Binder design against a cutC homolog

The target is the copper homeostasis protein cutC homolog from Sordariomycetidae.

Target sequence: MPQHKLEIPIFSPAAAKDAASLGAHRIELNAAGSYPVGGLTPSLSELSALLAQLGQQSPRIPIRIMIRPRGAPGAPGQPDFIYSAPELASMRDAIAGFKASGLLDAGRGDGFVFGALLHRTADGHGAVAVDVPSNSDLVTLARPFPDLPDFS

Starting binder sequence: MLDLEEILRLLDKMVNSDPEKAEEYREEIVKIIAKQFGLDPDDVVPELGPFPDDDEPQLYLVIRPKDSDDPDDILIVIRFDPTDGTLTIYFPAN

Co-folded model of the target and the binder:
């Protein structure tokens, strides 16, 4: 039996109520104003504002938080989704911060969206591949919250 | 509330039809979307965007104002990911 889902990414917490009215099965929250660069990590205050827009509905639509420290387009030596160690650390800190806030509910399906790539060769200009160790660490850190890949 | 099943049905027919018939299905999708958002279907045009890279094949439909010359002037983007069955709708101006 096919199960199709409607996901609506939003780039303003104020859009959350409209997304719910459209019948979204899941809302992805991005930093305000970040659509032109493909979505960036929102603030905790933006998550709070989104939840205020949705109110006390039961069941509440699951929320996915974008975890993306740098947007599109990439630059030479810093292509999209290929992150430095400080950028990976900022992703870990963001996940930990959202978890510590107490605003997310894993039982409702709240969670994250993230993904990291690397170059297959050390020259920094070869083909890209999934950064399995980095993504595995982020997935482990995100538990018990589900995650989704974030590749454009 | 969007009729997700009807939009998905029309997308499937559009992909599997000859160009003339596919255009008719695109116009039906536009009418559903325009009605939901208070847009006049005669003031907007659909455009099939480029497919994503080879790693994530997706159906990609862009709805633009009819009389705009700005390629970044996009009202609605519809993306279907056949690997997990997710329909994603973006509102770039929001």
């Amino acid at each position: 039996m096919p199960q199709h889902k409607l996901e609506i990414p939003i780039f303003s917490p104020a859009a959350a109520k409209d997304a719910a009215s459209l019948g979204a099965h899941r809302i992805e929250l991005n930093a305000a104003g970040s659509y032109p660069v493909g979505g960036l990590t929102p603030s905790l205050s933006e998550l709070s504002a989104l939840l205020a827009q949705l109110g006390q509905q039961s069941p509440r639509i699951p929320i996915r938080i974008m975890i993306r420290p740098r947007g599109a387009p990439g630059a030479p030596g810093q292509p999209d989704f290929i992150y430095s160690a400080p950028e990976l650390a900022s992703m870990r800190d963001a996940i930990a911060g959202f978890k510590a806030s107490g605003l997310l509910d894993a039982g409702r399906g709240d969670g994250f969206v993230f993904g990291a790539l690397l170059h297959r060769t050390a020259d920094g200009h070869g083909a890209v591949a999934v950064d399995v160790p980095s993504n595995s660490d982020l997935v482990t850190l995100a538990r018990p919250f589900p995650d989704l890949p974030d590749f454009s | 509330m969007l009729d997700l099943e009807e939009i998905l049905r029309l997308l499937d027919k559009m992909v599997n039809s000859d160009p003339e018939k596919a255009e008719e299905y695109r116009e039906e999708i536009v009418k559903i979307i325009a009605k939901q958002f208070g847009l006049d279907p005669d003031d907007v045009v659909p455009e099939l965007g480029p497919f994503p890279d080879d790693d994530e094949p997706q159906l990609y439909l862009v709805i633009r104002p009819k009389d705009s010359d700005d390629p970044d002037d996009i009202l609605i983007v519809i993306r279907f990911d056949p690997t997990d069955g997710t329909l994603t709708i973006y509102f770039p101006a929001n």

Every structure and outcome here is a computed prediction, and none comes from an experiment.

Mutant 1. The first template is the starting binder. With E to Y at position 56 and T to D at position 86, association with the target is predicted to be disfavored. Binder E56 lies in a loop without lasting target contact, while T86, on the fourth strand, grazes target K5 and E7. The mutant cannot be placed reliably. Aspartate may repel E7, but the two substitutions cannot be separated.

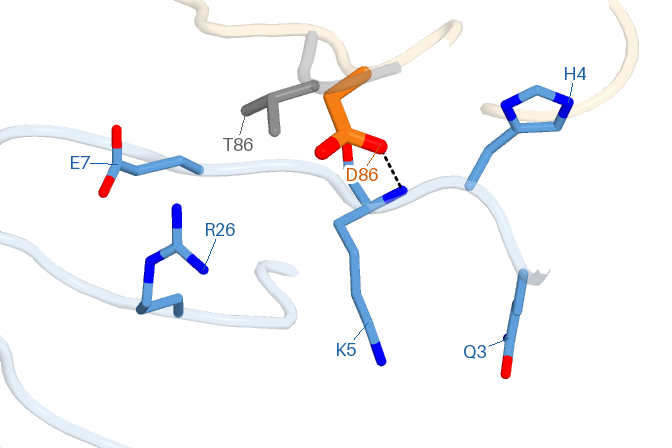
T to D at position 86, with the old side chain gray, the new one orange, and target Q3, H4, K5, E7 and R26 blue. Dashes in these pictures mark polar contacts in a single prediction; the text goes by what most predictions agree on, which may be fewer bonds.

Mutant 2. The variant with E to K at position 56 is expected to bind about as well as the template. Neither residue keeps a contact with the target, which probably explains why reversing the charge in this loop matters so little. The template stays.

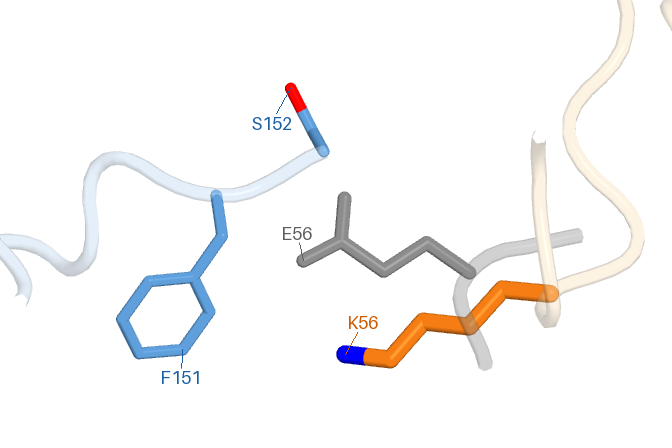
E to K at position 56, with target F151 and S152.

Mutant 3. The form with L to Y at position 87 and I to M at position 89 is predicted to perform worse than the template. Both original binder residues pack against target L6, and their backbones hydrogen-bond to the target strand: L87 to K5 and E7, I89 to E7. The mutant has no dependable pose. A bulky ring or a flexible methionine may fit this strand pairing poorly.

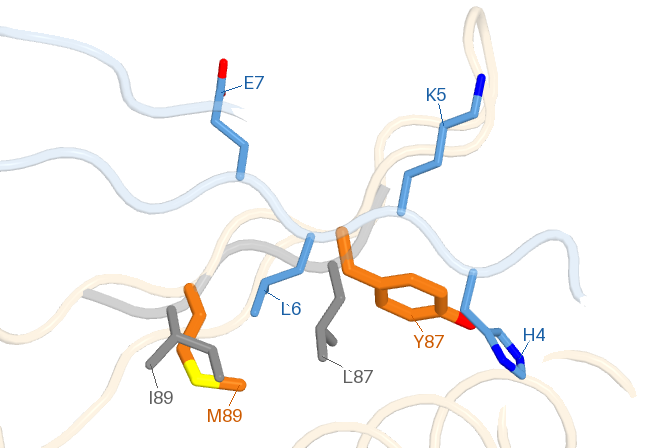
L to Y at position 87 and I to M at position 89, with target H4, K5, L6 and E7.

Mutant 4. The model predicts that L to E at position 2 greatly weakens the interface. Binder L2, in the opening loop, rests against the target's helical residue L22 and makes a backbone hydrogen bond with it. With glutamate, the binding arrangement becomes uncertain. The likely cost is putting a charge against a hydrocarbon surface.

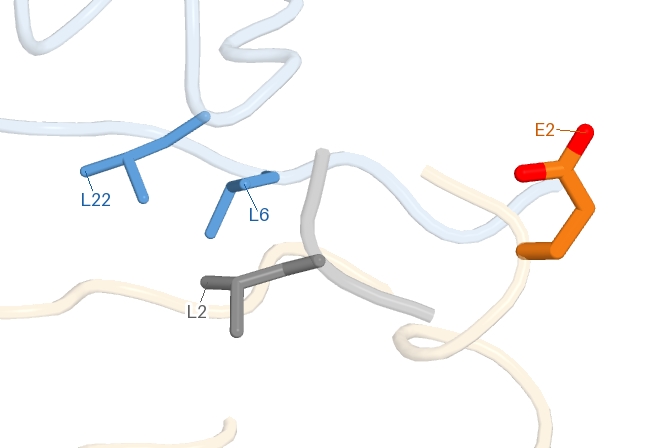
L to E at position 2, overlaid on the template's pose, with target L6 and L22.

Mutant 5. For the binder carrying L to R at position 87, predicted association is strongly disfavored relative to the template. The leucine lies against target L6 within the paired strands, and no convincing complex emerges without it. The long, charged arginine presumably gives up that packing and finds nothing to compensate.

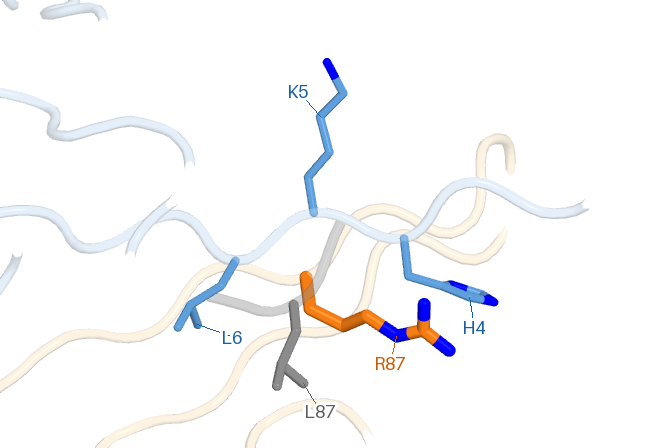
L to R at position 87, overlaid on the template's pose, with target H4, K5 and L6.

Mutant 6. Combining M to W at position 1 with I to K at position 89 is expected to leave the binder far less able to bind. In the template, binder M1 touches target G23, and I89 covers target L6 while pairing with the E7 backbone. The mutant's placement is unresolved. Lysine beside L6 is a plausible cause, though the large tryptophan could also contribute.

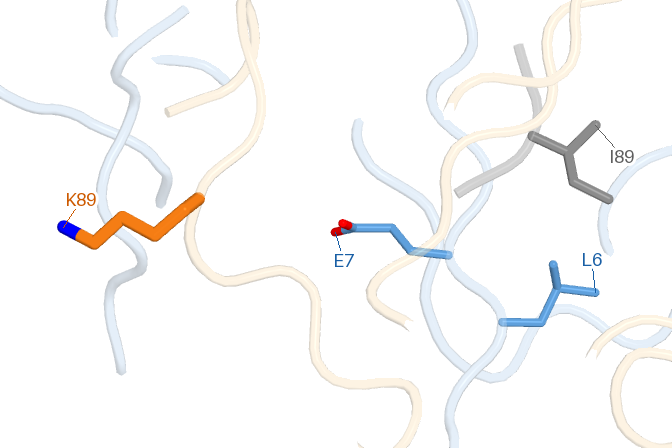
I to K at position 89, overlaid on the template's pose, with target L6 and E7.

Mutant 7. The form with L to E at position 8 and E to D at position 56 performs worse than the template in the prediction. Binder L8, in the first helix, leans on target H4, and the mutant yields no trustworthy pose. Since position 56 has no lasting contact and tolerates lysine, suspicion falls on the lost leucine, although it is not tested alone.

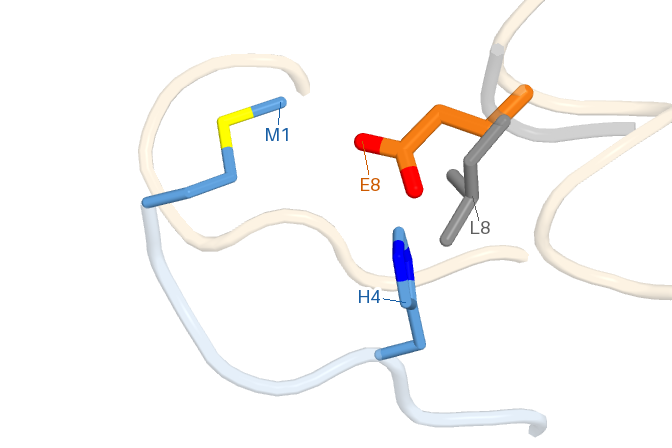
L to E at position 8, with target M1 and H4.

Mutant 8. According to the model, G to Q at position 85 with T to W at position 88 weakens the interface severely. Binder G85 hydrogen-bonds through its backbone to target H4 and K5, and T88 sits against target P9. The mutant does not dock convincingly. Both substitutions add bulk along the pairing strand and may crowd it, but neither can be singled out.

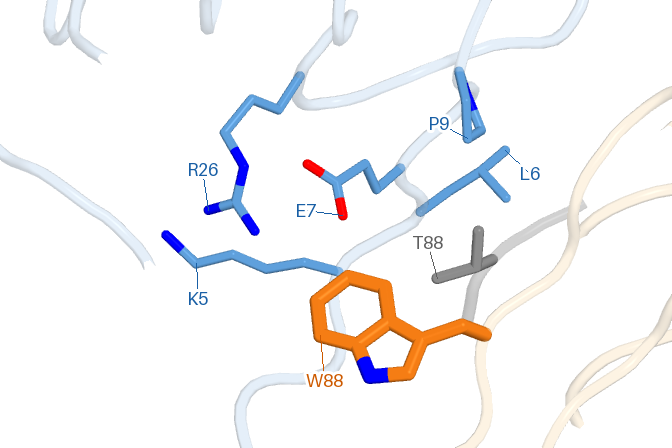
T to W at position 88, overlaid on the template's pose, with target K5, L6, E7, P9 and R26.

Mutant 9. With L to D at position 2, association is predicted to be far less favorable than for the template. No reliable pose remains to preserve the leucine's packing and backbone bond with target L22. Aspartate fares like glutamate, suggesting that a carboxylate suits this nonpolar spot badly at either length.

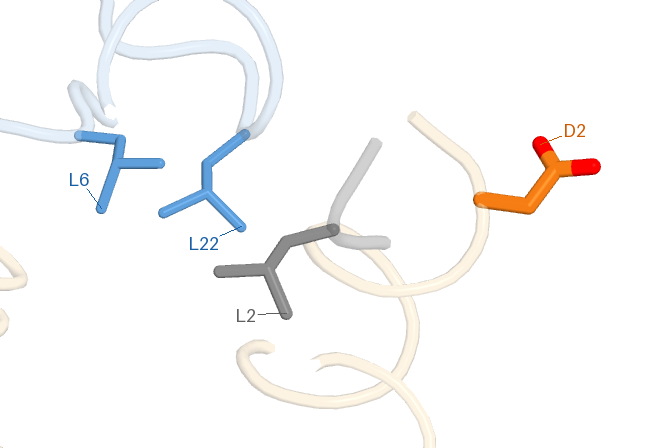
L to D at position 2, overlaid on the template's pose, with target L6 and L22.

Mutant 10. The variant with L to S at position 2 and N to I at position 94 is expected to be much less able to bind. Binder N94, the terminal residue, only brushes target F11 and S12, whereas L2 packs against target L22. The mutant's pose is again uncertain. Serine may be too small and polar to cover L22, though the isoleucine's share in the result is unknown.

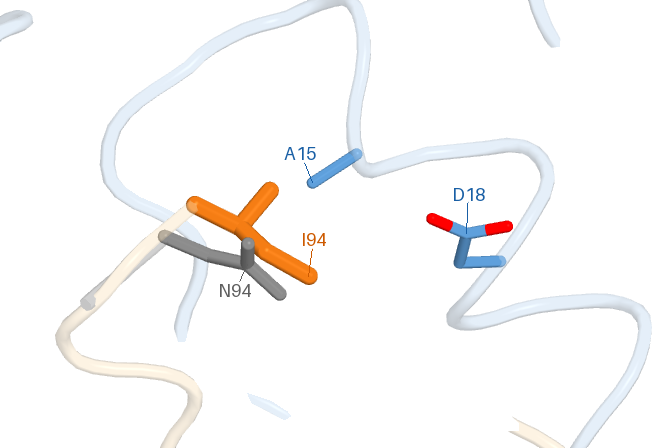
N to I at position 94, with target A15 and D18.

Mutant 11. The form with L to Q at position 87 is predicted to perform far worse than the template. Leucine packs against target L6, while the glutamine mutant has no well-defined placement. Glutamine is neutral, so charge alone cannot account for the losses at this position. Unreplaced packing is a likelier common cause.

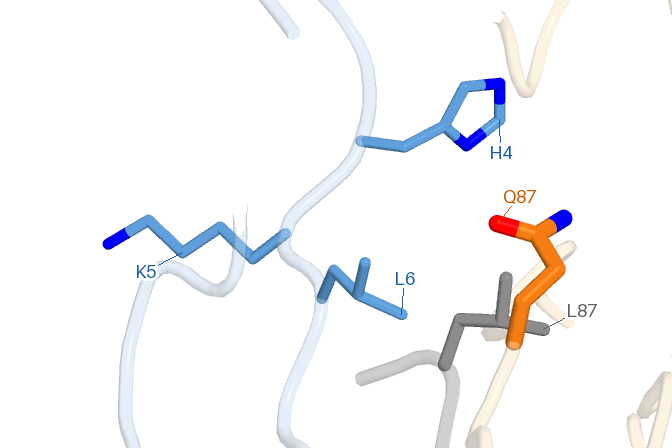
L to Q at position 87, with target H4, K5 and L6.

Mutant 12. The model indicates that L to H at position 87 leaves the interface about as strong as the template's. Histidine keeps the backbone bonds to target K5 and E7. It gives up the packing on target L6, but lies against target H4 and hydrogen-bonds to it. These new contacts seem to repay the loss, showing how a polar residue with a suitable partner can serve here. With no clear gain, the template is unchanged.

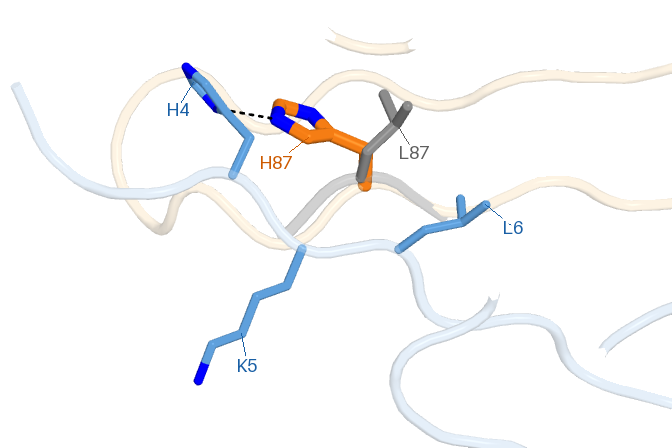
L to H at position 87, with target H4, K5 and L6.

Mutant 13. For the binder carrying L to I at position 2 and P to V at position 92, predicted association is strongly favored over the template. Binder I2 keeps the packing and backbone bond with target L22 and also reaches target L6. V92, in the closing loop, rests on target Y35 as proline does. Elsewhere, binder E5 gains a hydrogen bond to target H4, and binder Q36 loses its contact with L22. Isoleucine may fill the nonpolar patch better, and valine may free the backbone at the strand's end, but the credit cannot be divided. This mutant becomes the template.

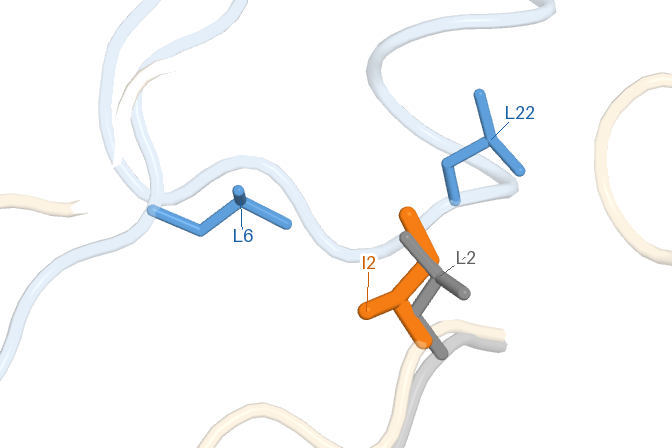
L to I at position 2, with target L6 and L22.

Mutant 14. The variant with F to L at position 91 is expected to bind better than the template. Binder F91 touches target I8 and L22 in the starting design but has no stable contact in the current template. Leucine nestles among target I8 and I10 on the strand and A15, D18, A19 and L22 on the helix, and adds a backbone hydrogen bond with P9. Binder M1 also gains a backbone bond with target S21, while binder Q36 and F37 pick up contacts with target L22 and D18, respectively. The smaller side chain appears to fit between strand and helix better than a rigid ring. L91 is carried forward.

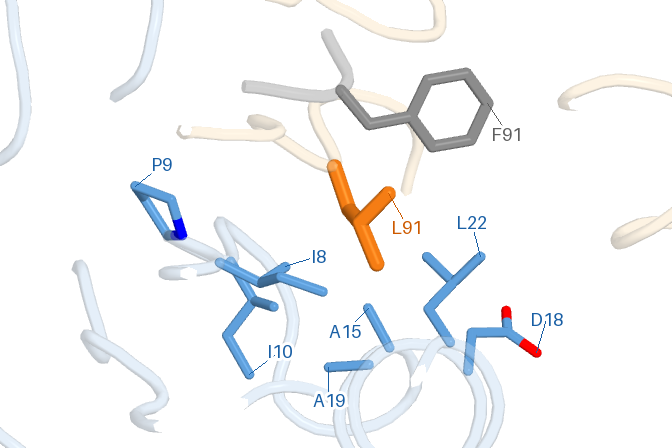
F to L at position 91, with target I8, P9, I10, A15, D18, A19 and L22.

Mutant 15. The form with I to L at position 33 performs on a par with the template in the prediction. Neither side chain, in the binder's second helix, holds a contact with the target, and the exchange preserves size and nonpolar character. The template keeps I33.

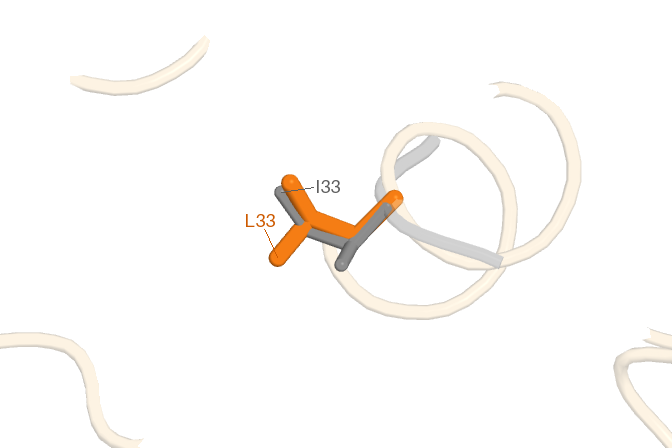
I to L at position 33, with no target residue near enough to draw.

Mutant 16. The model predicts that I to L at position 2 with G to N at position 85 leaves the interface about as strong as before. Binder L2 retains its contacts with target L22 but does not reach L6. N85 keeps the backbone bond to target K5 and adds packing on H4. The effects may offset each other or both be small, so isoleucine cannot be assumed to explain the gain in mutant 13. Neither substitution is kept.

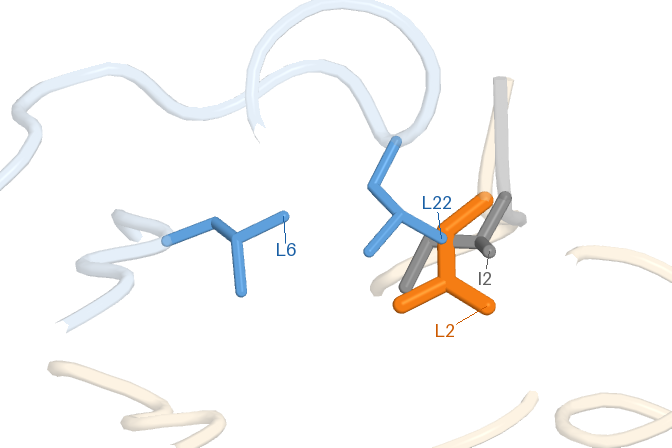
I to L at position 2, with target L6 and L22.

Mutant 17. With F to L at position 37, association is predicted to be favored over the template. Both residues pack against target D18 and L22 from the binder's second helix. The difference appears next door, where binder Q36 now packs against target S21 and hydrogen-bonds to it. The smaller leucine may let the two helices settle together more snugly. This mutant becomes the template.

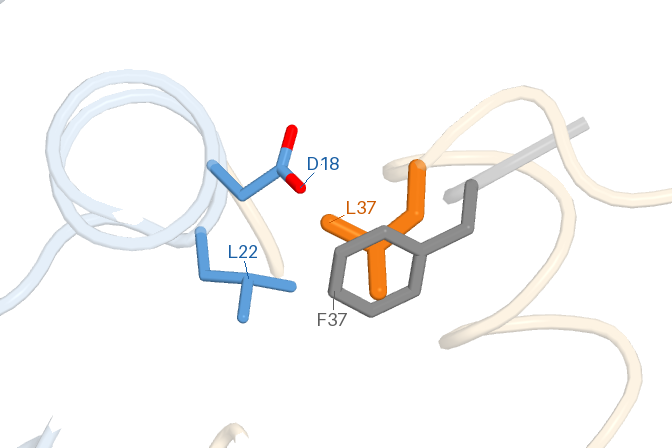
F to L at position 37, with target D18 and L22.

Mutant 18. The variant with I to Q at position 33 and L to Y at position 87 is expected to bind far less well than the template. Here binder I33 just grazes target L22, while L87 packs on target L6 and pairs with K5 and E7. The mutant cannot be positioned with confidence. Both mutants containing Y87 lose ground, which casts doubt on tyrosine, but glutamine could also disturb the binder's own packing. The template stays.

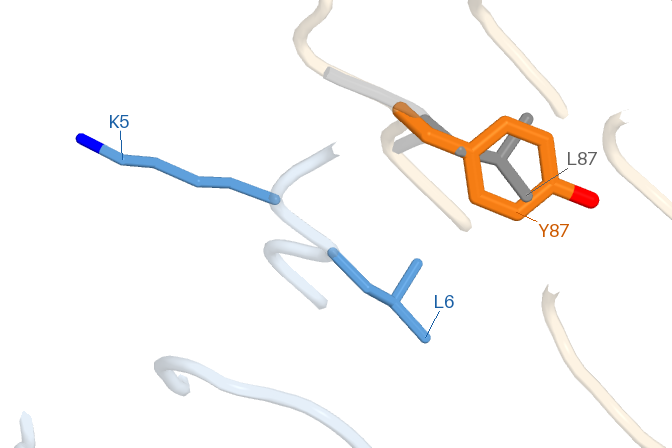
L to Y at position 87, with target K5 and L6.

The best design overall is mutant 17, which carries I2, L37, L91 and V92. It is predicted to bind far better than the starting design, with a confidently modelled interface.

Final binder sequence: MIDLEEILRLLDKMVNSDPEKAEEYREEIVKIIAKQLGLDPDDVVPELGPFPDDDEPQLYLVIRPKDSDDPDDILIVIRFDPTDGTLTIYLVAN

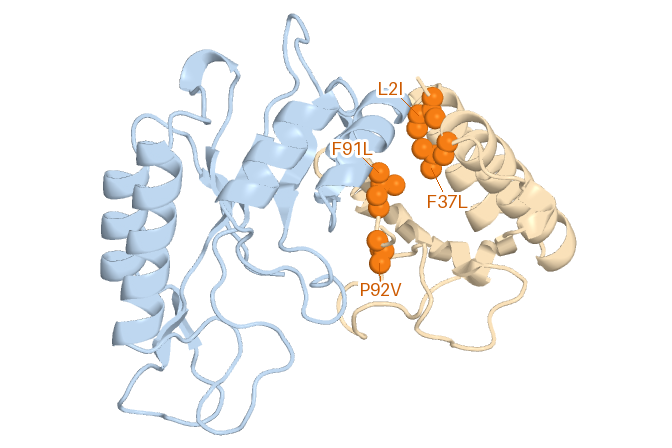
The final complex, with the target pale blue, the binder pale orange, and side chains that differ from the start as orange spheres.

The predictions favor a binder that pairs a strand with the target's backbone at K5, E7 and P9, through binder positions 85, 87, 89 and 91, and covers the adjoining nonpolar surface with medium-sized aliphatic side chains. That means isoleucine or leucine at position 2 against target L22, and L87 and I89 against target L6. Histidine is a comparable option at 87, where it engages target H4. Leucine is favored over phenylalanine both at 91, between the target's strand and helix, and at 37, against target D18 and L22. Around this core, binder E5 and Q36 hydrogen-bond to target H4 and S21, and binder Y90 and V92 rest on target Y35.

The predictions argue against acidic residues at position 2 and against arginine or glutamine at 87. Serine at 2, glutamate at 8, aspartate at 86, tyrosine at 87, tryptophan at 88 and lysine or methionine at 89 also call for caution, though each appears only alongside another substitution. The single substitutions at positions 33 and 56, which have little contact with the target, offer no predicted gain.